# Fitting a nanobody to the strands and helices of a DUF262 protein

The site on this DUF262 domain-containing protein from Paenibacillus posed a mixed chemical problem. Its strands interleaved greasy side chains with hydroxyls and acids, while its helices presented amides and lysines. A binder had to cover the nonpolar patches without leaving polar groups buried and unpaired.

Target sequence: MSIVDIKTVSLTNFSKVYTQLGIDYSNSLQIVDDYGTEDEQSIYVGTLLYNLEADKDFTFTTTTVGENSSLMVMDGVKRINAILRFLDGQITVGGKKVTEFKEEYLNKVTVLFTIIGADERGLNNEKS

Starting nanobody: EVQLVESGGGLVQAGGSLRLSCVASGINFDLDSAAWYRQPPGNERDWVATIYDKRTYYADSVKGRFTVSRDNAKNTLYLQMNSLEPEDTATYYCWDDQEYIWGQGTLVTVSS

Structure prediction before any mutation:
């Protein structure tokens, strides 16, 4: 596998950055059939918001649809869904909706997106 | 109010070294994640290196030659570039995810 980008992403920019990746929802939706309970989602987002050893790493890989390339979530679909639902006001954390957190606080909470370029000859082409 | 200012670029011969600096005002790198990107003349912007928390990451093309670091007391991000090659010629930018901004860039030219 060849890493082509590692993006740091604040929660205040999470939805924008994720949308800009152009995820192929037809493929992503086919591989995920359980997003977890609302309690599990709220617990994960809580570990993230309070810096409690949350898994902050998300991995994306390229996929080809016709002549176009797009990205697919390789790791983190449940966690992405939990974050998006919290940011959209669909779940609470510690009884608080997203609007009850200061924007400056959310801005300091960050995650890491790793973008992997696919290579037909397999994992990391060993170019270096 | 929030600005990132890169410096340290210049003309250098292949095999040489440079250290780039990125000074932030209005933000605190101590709590931030930061990255270096570069744009070769006439090409798109490429990822170079990322520092996130206590971890560092490098593009394959620069691994072993470039080192990213920061000095929190000076609110400064550094990129030490060794064994420079003509292919490293680019405008180098620092990036801040909290403010979603780029710096102005500093030009590095590596001659044969």
């Amino acid at each position: 596998m060849s890493i082509v980008d590692i993006k740091t992403v604040s929660l205040t920019n999470f939805s924008k950055v994720y949308t800009q990746l152009g995820i192929d929802y037809s493929n992503s939706l086919q591989i995920v059939d359980d997003y977890g309970t609302e309690d599990e989602q709220s617990i994960y987002v809580g570990t993230l918001l309070y810096n409690l050893e949350a898994d902050k790493d998300f991995t994306f890989t390229t996929t080809t649809v016709g002549e176009n390339s797009s990205l697919m979530v390789m790791d983190g679909v449940k966690r992405i869904n939990a974050i998006l639902r919290f940011l959209d006001g669909q779940i609470t954390v510690g009884g608080k909706k997203v609007t009850e957190f200061k924007e400056e606080y959310l801005n300091k909470v960050t995650v890491l997106f790793t973008i992997i370029g696919a290579d037909e000859r397999g994992l990391n082409n060993e170019k270096s | 109010e929030v600005q990132l200012v890169e410096s340290g670029g210049g003309l250098v011969q292949a095999g040489g070294s440079l250290r780039l600096s990125c000074v932030a005002s209005g933000i605190n790198f101590d709590l931030d994640s930061a990255a270096w990107y570069r744009q070769p003349p006439g090409n798109e912007r490429d990822w170079v290196a990322t520092i996130y928390d206590k971890r560092t990451y490098y593009a394959d093309s620069v691994k072993g030659r470039f080192t990213v670091s920061r000095d929190n007391a000076k609110n400064t991000l550094y990129l030490q570039m060794n064994s420079l090659e003509p292919e490293d010629t680019a405008t180098y930018y620092c990036w801040d995810d909290q403010e979603y901004i780029w710096g102005q860039g500093t030009l590095v030219t590596v001659s044969s």

Nothing was tested at the bench: every structure and every effect on binding was computed. Each candidate was made from the best design so far, the incumbent, and compared with it. Residues are numbered sequentially along each chain, not by an antibody scheme, and mutations always refer to the binder.

## CDR2 and its neighbours on the strands

The Ser33Ala/Tyr52Gln/Arg55Pro change was predicted to hurt binding severely. The binder's Ser33 and Tyr52 had rested on the target's Thr8, Tyr52 had also covered Thr110 through Leu112, and Arg55 had formed a salt bridge with the target's Asp57. Proline could not keep that bridge, but the candidate had no reliable docking position, and blame could not be divided.

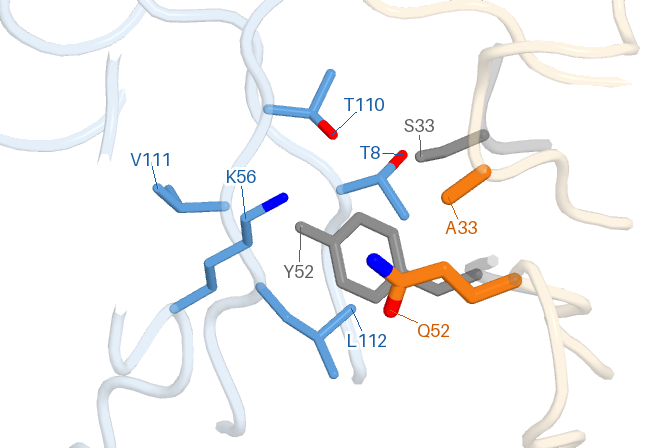
Tyr52Gln and Ser33Ala, overlaid on the earlier pose near target Thr8 and Thr110, with old side chains gray, new ones orange and target residues blue. Dashes in these pictures mark polar contacts in a single prediction; some don't hold up in repeat predictions, and the text doesn't count them.

The predicted affinity with Tyr57His trailed the incumbent's by far. Tyrosine had spanned the target's Ile6 and Leu112, whereas histidine reached only Ile6, and the binder's Asp97 lost its hydrogen bond to the backbone of target Ser10. The smaller, more polar ring probably covered this hydrophobic patch poorly.

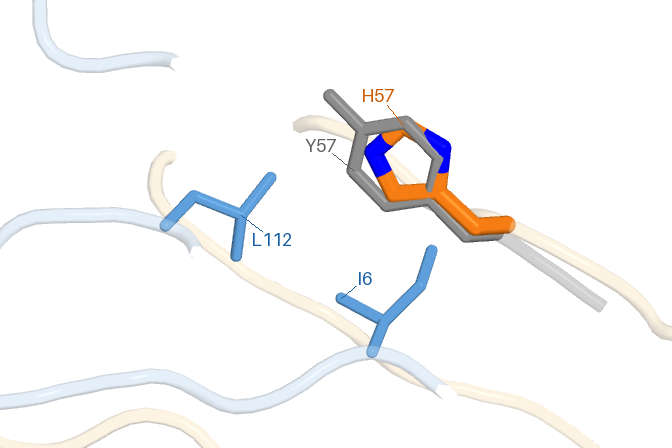
Tyr57His beside target Ile6 and Leu112.

Modelled binding under Tyr52Leu/Gln98Lys/Tyr100Gln was improved, and this candidate became the incumbent. Leu52 still lay against the target's Thr110 and Leu112, but gave up tyrosine's hydrogen bonds to Thr110. Lys98 stayed on target Asn107 without glutamine's backbone hydrogen bonds, and Gln100 kept Asn13 while releasing Lys16, Val17 and Gln20. This thinner set of contacts did not explain the gain, and no single mutation could be credited.

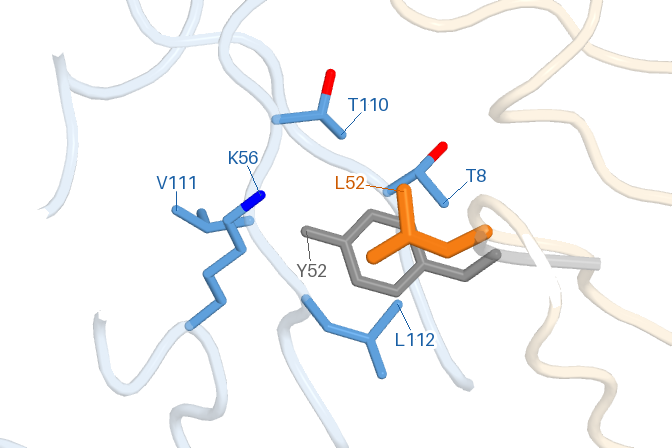
Tyr52Leu among target Thr8, Thr110 and Leu112.

With Leu31Asn/Arg55Lys/Lys98Leu, the computed interaction was strongly disfavoured, and no dependable complex emerged. The binder's Leu31 had made no steady target contact, but Arg55 had paired with the target's Asp57 and Lys98 had leaned on Asn107. Keeping a positive charge at position 55 was not enough to preserve this combination.

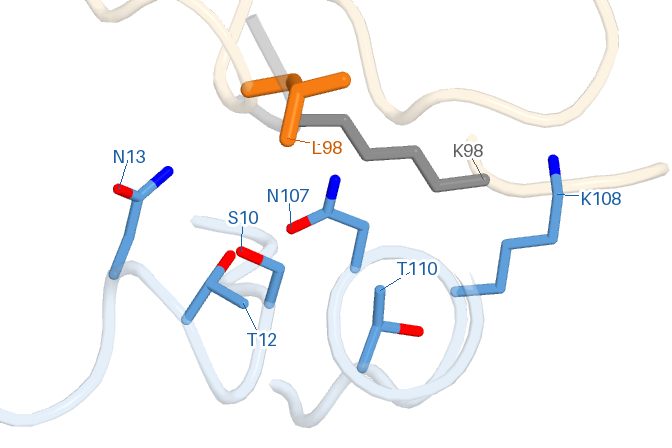
Lys98Leu near target Asn107 and Thr110.

Leu52Ile was likely a major setback for binding. Leucine had fitted against the target's Thr110 and Leu112, yet its isomer left the nanobody without a trustworthy placement. Isoleucine branches closer to the backbone than either leucine or the original tyrosine, so shape may have mattered more than hydrophobicity alone.

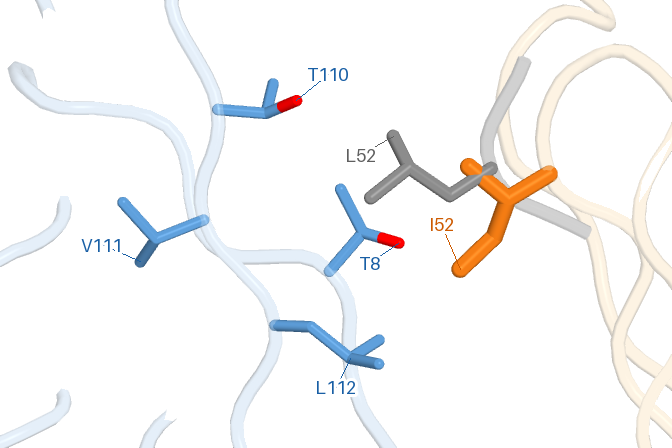
Leu52Ile beside target Thr110 and Leu112.

Carrying Asp53Tyr, the nanobody was expected to bind much less readily. Aspartate had only grazed the target's Lys56, and with tyrosine the binding geometry became uncertain. So faint a contact hardly explained the result, although lost charge attraction or a disturbed loop could have contributed.

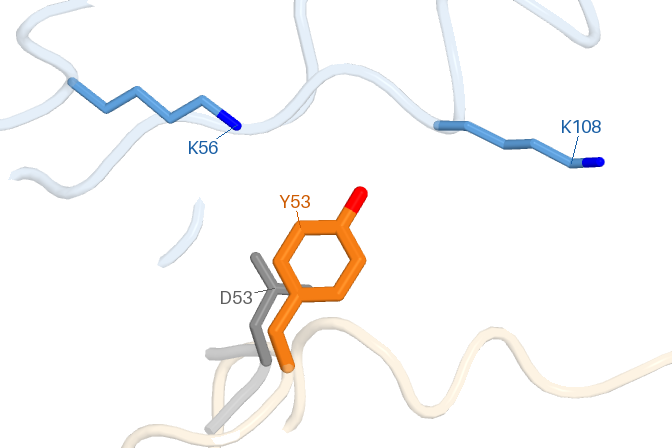
Asp53Tyr near target Lys56 and Lys108.

## Across the strands, from Ile6 to Ser10

The Leu52Tyr/Tyr57Gln/Asp97Asn change hurt predicted binding badly and yielded no credible complex. It restored the original residue at position 52, but removed the ring over the target's Ile6 and Leu112. It also neutralized the binder's Asp97, which had hydrogen-bonded to target Ser10. Either loss might have been responsible.

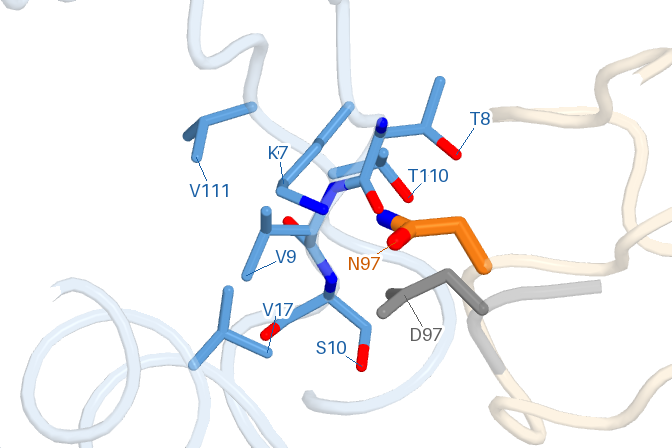
Asp97Asn, overlaid on the earlier pose near target Thr8, Val9 and Ser10.

The affinity computed for Ser33Thr/Thr50Arg/Tyr57Leu fell far short of the incumbent's. The binder's Thr50 had nestled against target Ile6 and hydrogen-bonded to its backbone, with Ser33 and Tyr57 on neighbouring strand residues. A long, charged arginine plausibly crowded this spot, though the unresolved docking could not confirm it.

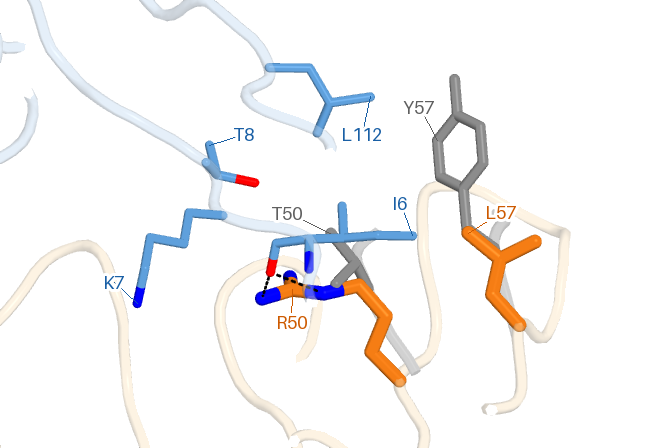
Thr50Arg and Tyr57Leu around target Ile6 and Leu112.

Predicted binding under Ser33Lys/Leu52Phe/Asp53Asn was greatly impaired, with no settled orientation. Larger side chains replaced those touching the target's Thr8, Thr110 and Leu112, and the acid near Lys56 disappeared. Adding a positive charge while removing a negative one may have been unwelcome near the target's lysines.

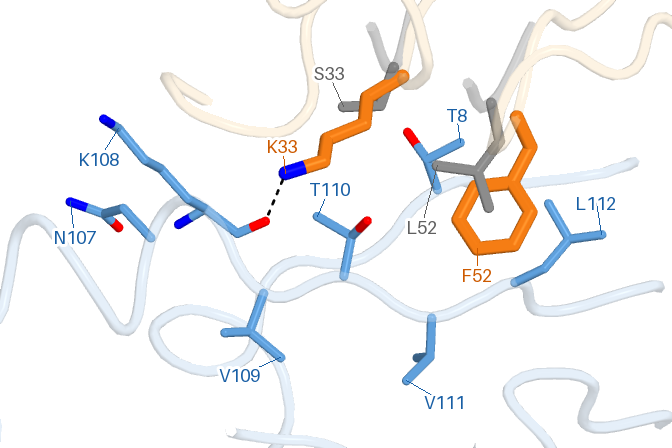
Leu52Phe and Ser33Lys near target Thr8, Thr110 and Leu112.

With Thr50Leu, the modelled interaction was heavily disfavoured and its geometry unreliable. Threonine had offered target Ile6 both nonpolar contact and a hydrogen bond to its backbone. Leucine was bulkier and had no hydroxyl, so this lone mutation suggested a need for a small polar residue.

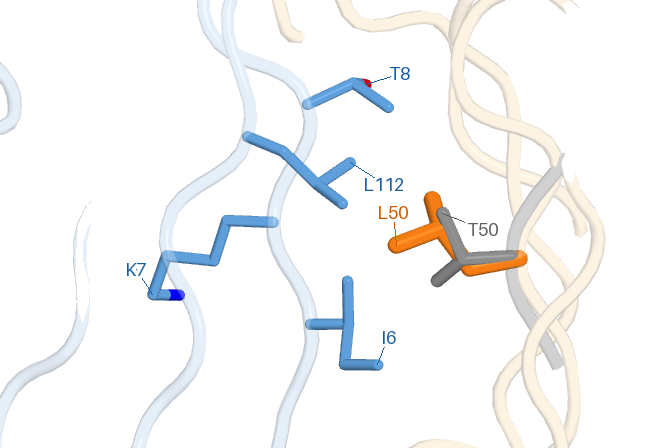
Thr50Leu, overlaid on the earlier pose beside target Ile6.

Thr50Ile/Leu52Phe/Tyr57Phe was likely a large step backward in affinity. The original residues had covered the target's Ile6, Thr110 and Leu112, but their greasier replacements found no convincing fit. Isoleucine kept threonine's branching without its hydroxyl, consistent with the previous result, though the phenylalanines could also have contributed.

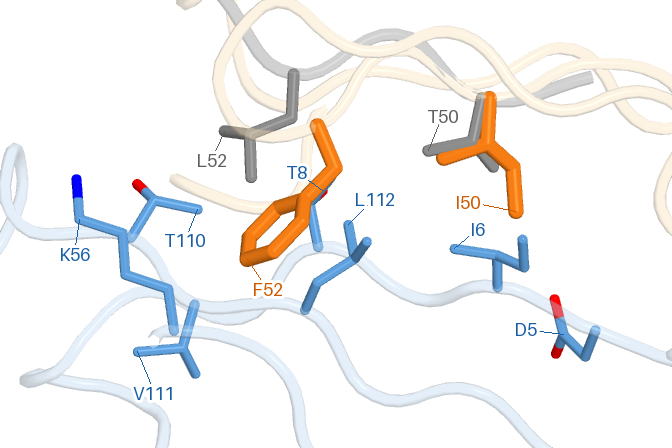
Leu52Phe and Thr50Ile, overlaid on the earlier pose near target Ile6, Thr110 and Leu112.

Given Ser33Ala/Leu52Tyr/Lys98Leu, the nanobody was predicted to bind less readily. Ala33 still touched the target's Thr8, Tyr52 hydrogen-bonded to Thr110 and the Val111 backbone, and Leu98 shifted from Asn107 to Ser10 and Thr110. Meanwhile, the binder's Thr50 and Asp97 lost their bonds to the backbones of target Ile6 and Ser10. Local gains apparently failed to repay losses elsewhere.

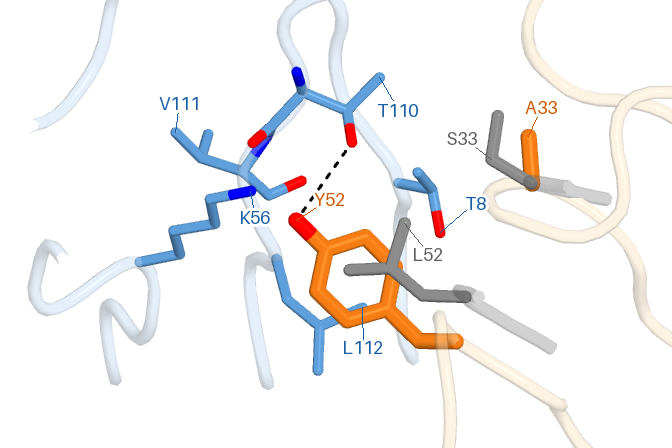
Leu52Tyr and Ser33Ala beside target Thr8, Thr110 and Val111.

The expected affinity with Thr50Trp/Tyr57Ile/Gln100His lagged far behind the incumbent's, and no clear arrangement formed. The mutations replaced the binder's Thr50 and Tyr57 on target Ile6, along with Gln100 on Asn13. Tryptophan seemed ill suited to threonine's small niche, but its effect was not isolated.

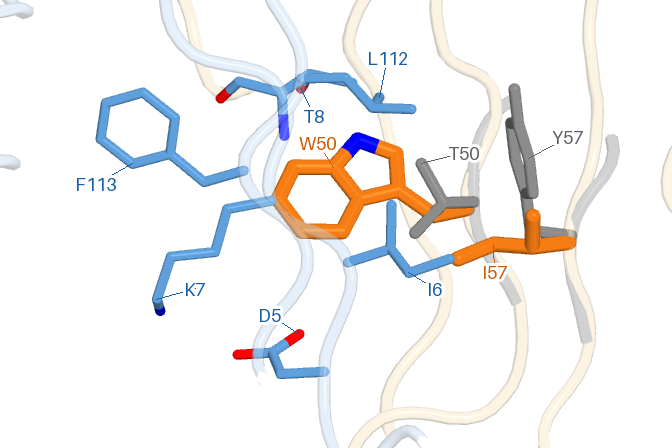
Thr50Trp and Tyr57Ile, overlaid on the earlier pose around target Ile6 and Leu112.

## CDR3 at the helices, and the flanking charges

Computed binding under Lys98Asp was sharply impaired. Lysine had lain against the target's Asn107, whereas aspartate merely brushed Asn13, Asn107 and Thr110. The short acid probably lacked the reach to settle there, and it placed another negative charge next to the binder's Asp97.

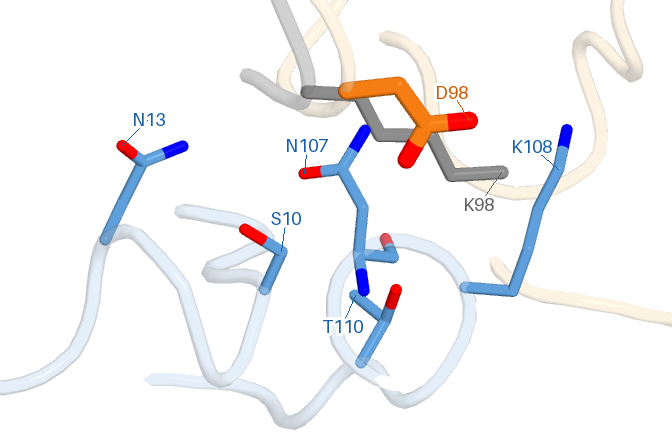
Lys98Asp among target Asn13, Asn107 and Thr110.

With Asp53Glu/Arg55Lys/Tyr57Leu, the interaction was predicted to be far less favourable, and the docking was indeterminate. The charges facing the target's Lys56 and Asp57 were conserved, though their shapes changed. The ring over target Ile6 and Leu112 was lost again, a plausible but unproven cause.

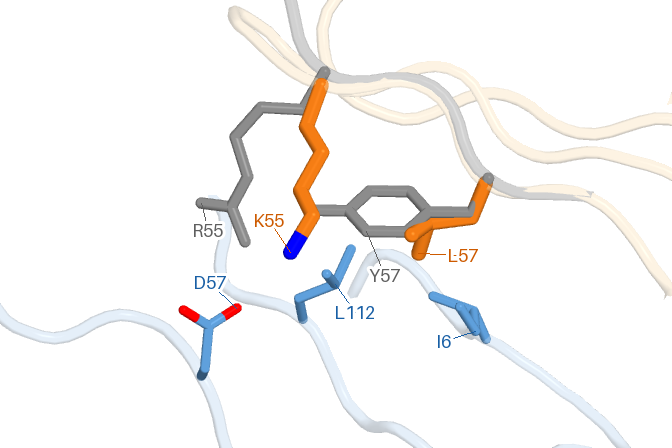
Arg55Lys and Tyr57Leu, overlaid on the earlier pose near target Asp57, Ile6 and Leu112.

Asp97Asn was likely a serious setback for binding. Aspartate had contacted the target's Thr8 and Val9 and hydrogen-bonded to both the side chain and backbone of Ser10. Asparagine, nearly the same size, gave no dependable complex. Because it swaps an acceptor oxygen for a donor and removes the charge, the carboxylate itself appeared important.

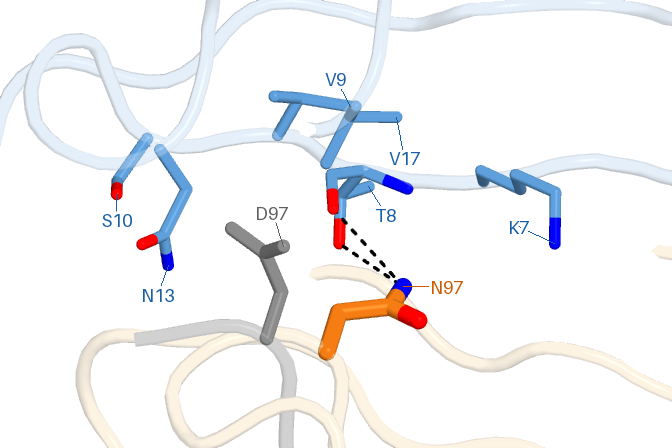
Asp97Asn beside target Thr8, Val9 and Ser10.

Bearing Gln100His, the nanobody was modelled as binding much less readily. Glutamine had touched the target's Asn13, while histidine met Lys16 instead. Both glutamine and the original tyrosine had reached Asn13, so losing it may have mattered, though the contacts scarcely accounted for so large a drop.

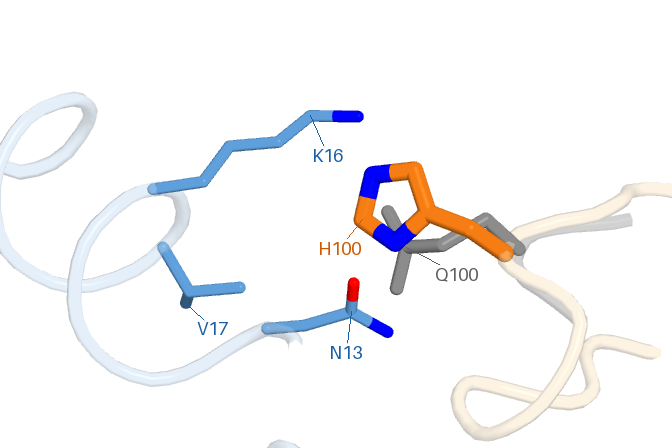
Gln100His near target Asn13, Lys16 and Val17.

The Lys98His change was predicted to help binding, and this candidate became the incumbent. Histidine kept lysine's contact with the target's Asn107 and recovered the backbone hydrogen bonding seen with the original glutamine. A polar, largely uncharged side chain of moderate reach may have seated the loop better here than lysine, leucine or aspartate.

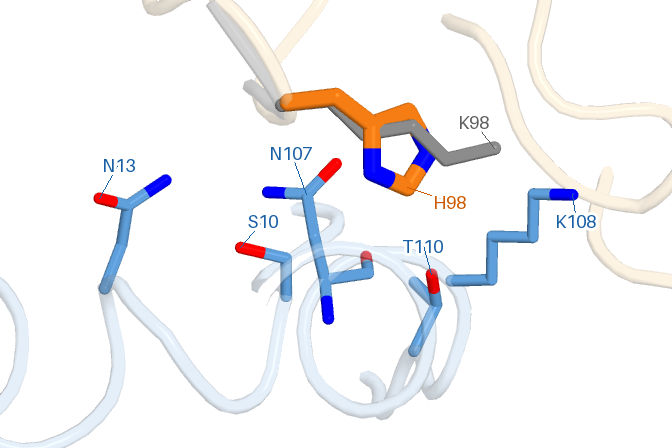
Lys98His beside target Asn107 and Lys108.

The affinity predicted for Asp30Glu/Tyr57Asn/Asp97Gly was far below the new incumbent's, with no reliable placement. The binder's Asp30 had only skimmed target Lys108, but Tyr57 had covered Ile6 and Leu112, and Asp97 had bonded to Ser10 and Asn13. The latter two positions had each proved sensitive alone, making them the likelier causes.

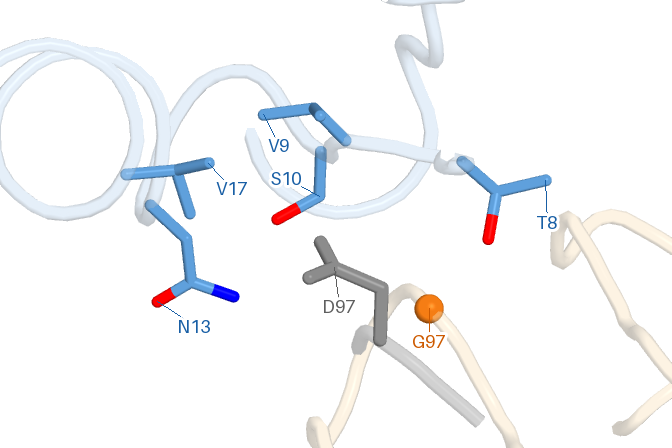
Asp97Gly, overlaid on the earlier pose near target Ser10 and Asn13.

## The whole interface

The best design overall carried Tyr52Leu/Gln98His/Tyr100Gln and was predicted to bind better than the starting nanobody, with a confidently modelled interface.

Final nanobody: EVQLVESGGGLVQAGGSLRLSCVASGINFDLDSAAWYRQPPGNERDWVATILDKRTYYADSVKGRFTVSRDNAKNTLYLQMNSLEPEDTATYYCWDDHEQIWGQGTLVTVSS

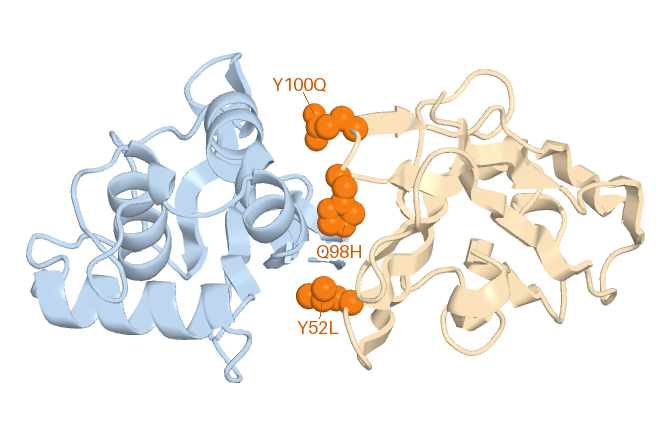
The final complex, with the target pale blue, the binder pale orange and the side chains that differ from the start as orange spheres.

On the target's strands, the predictions favoured a small hydroxyl-bearing Thr50 against the Ile6 backbone, a broad Tyr57 ring over Ile6 and Leu112, and the Asp97 carboxylate at Ser10. Leu52 suited target Thr110 and Leu112, although tyrosine could also dock there. The binder's Ser33 rested on Thr8 and Thr110, while framework residues Tyr37 and Trp47, never varied, met target Asp5 and the stretch from Ile3 to Ile6, respectively.

At the rim, the favoured design paired its Asp53 and Arg55 with the target's Lys56 and Asp57. On the helices, it placed polar residues with some reach: His98 against Asn107, and Gln100 touching Asn13 and hydrogen-bonding to Lys16.

The predictions argued against nonpolar bulk at binder position 50, isoleucine at 52, tyrosine at 53, a smaller polar ring at 57, a neutral amide at 97, a short acid at 98 and histidine at 100. Overall, they favoured preserving precise shapes and hydrogen bonds over simply adding contacts or hydrophobic surface.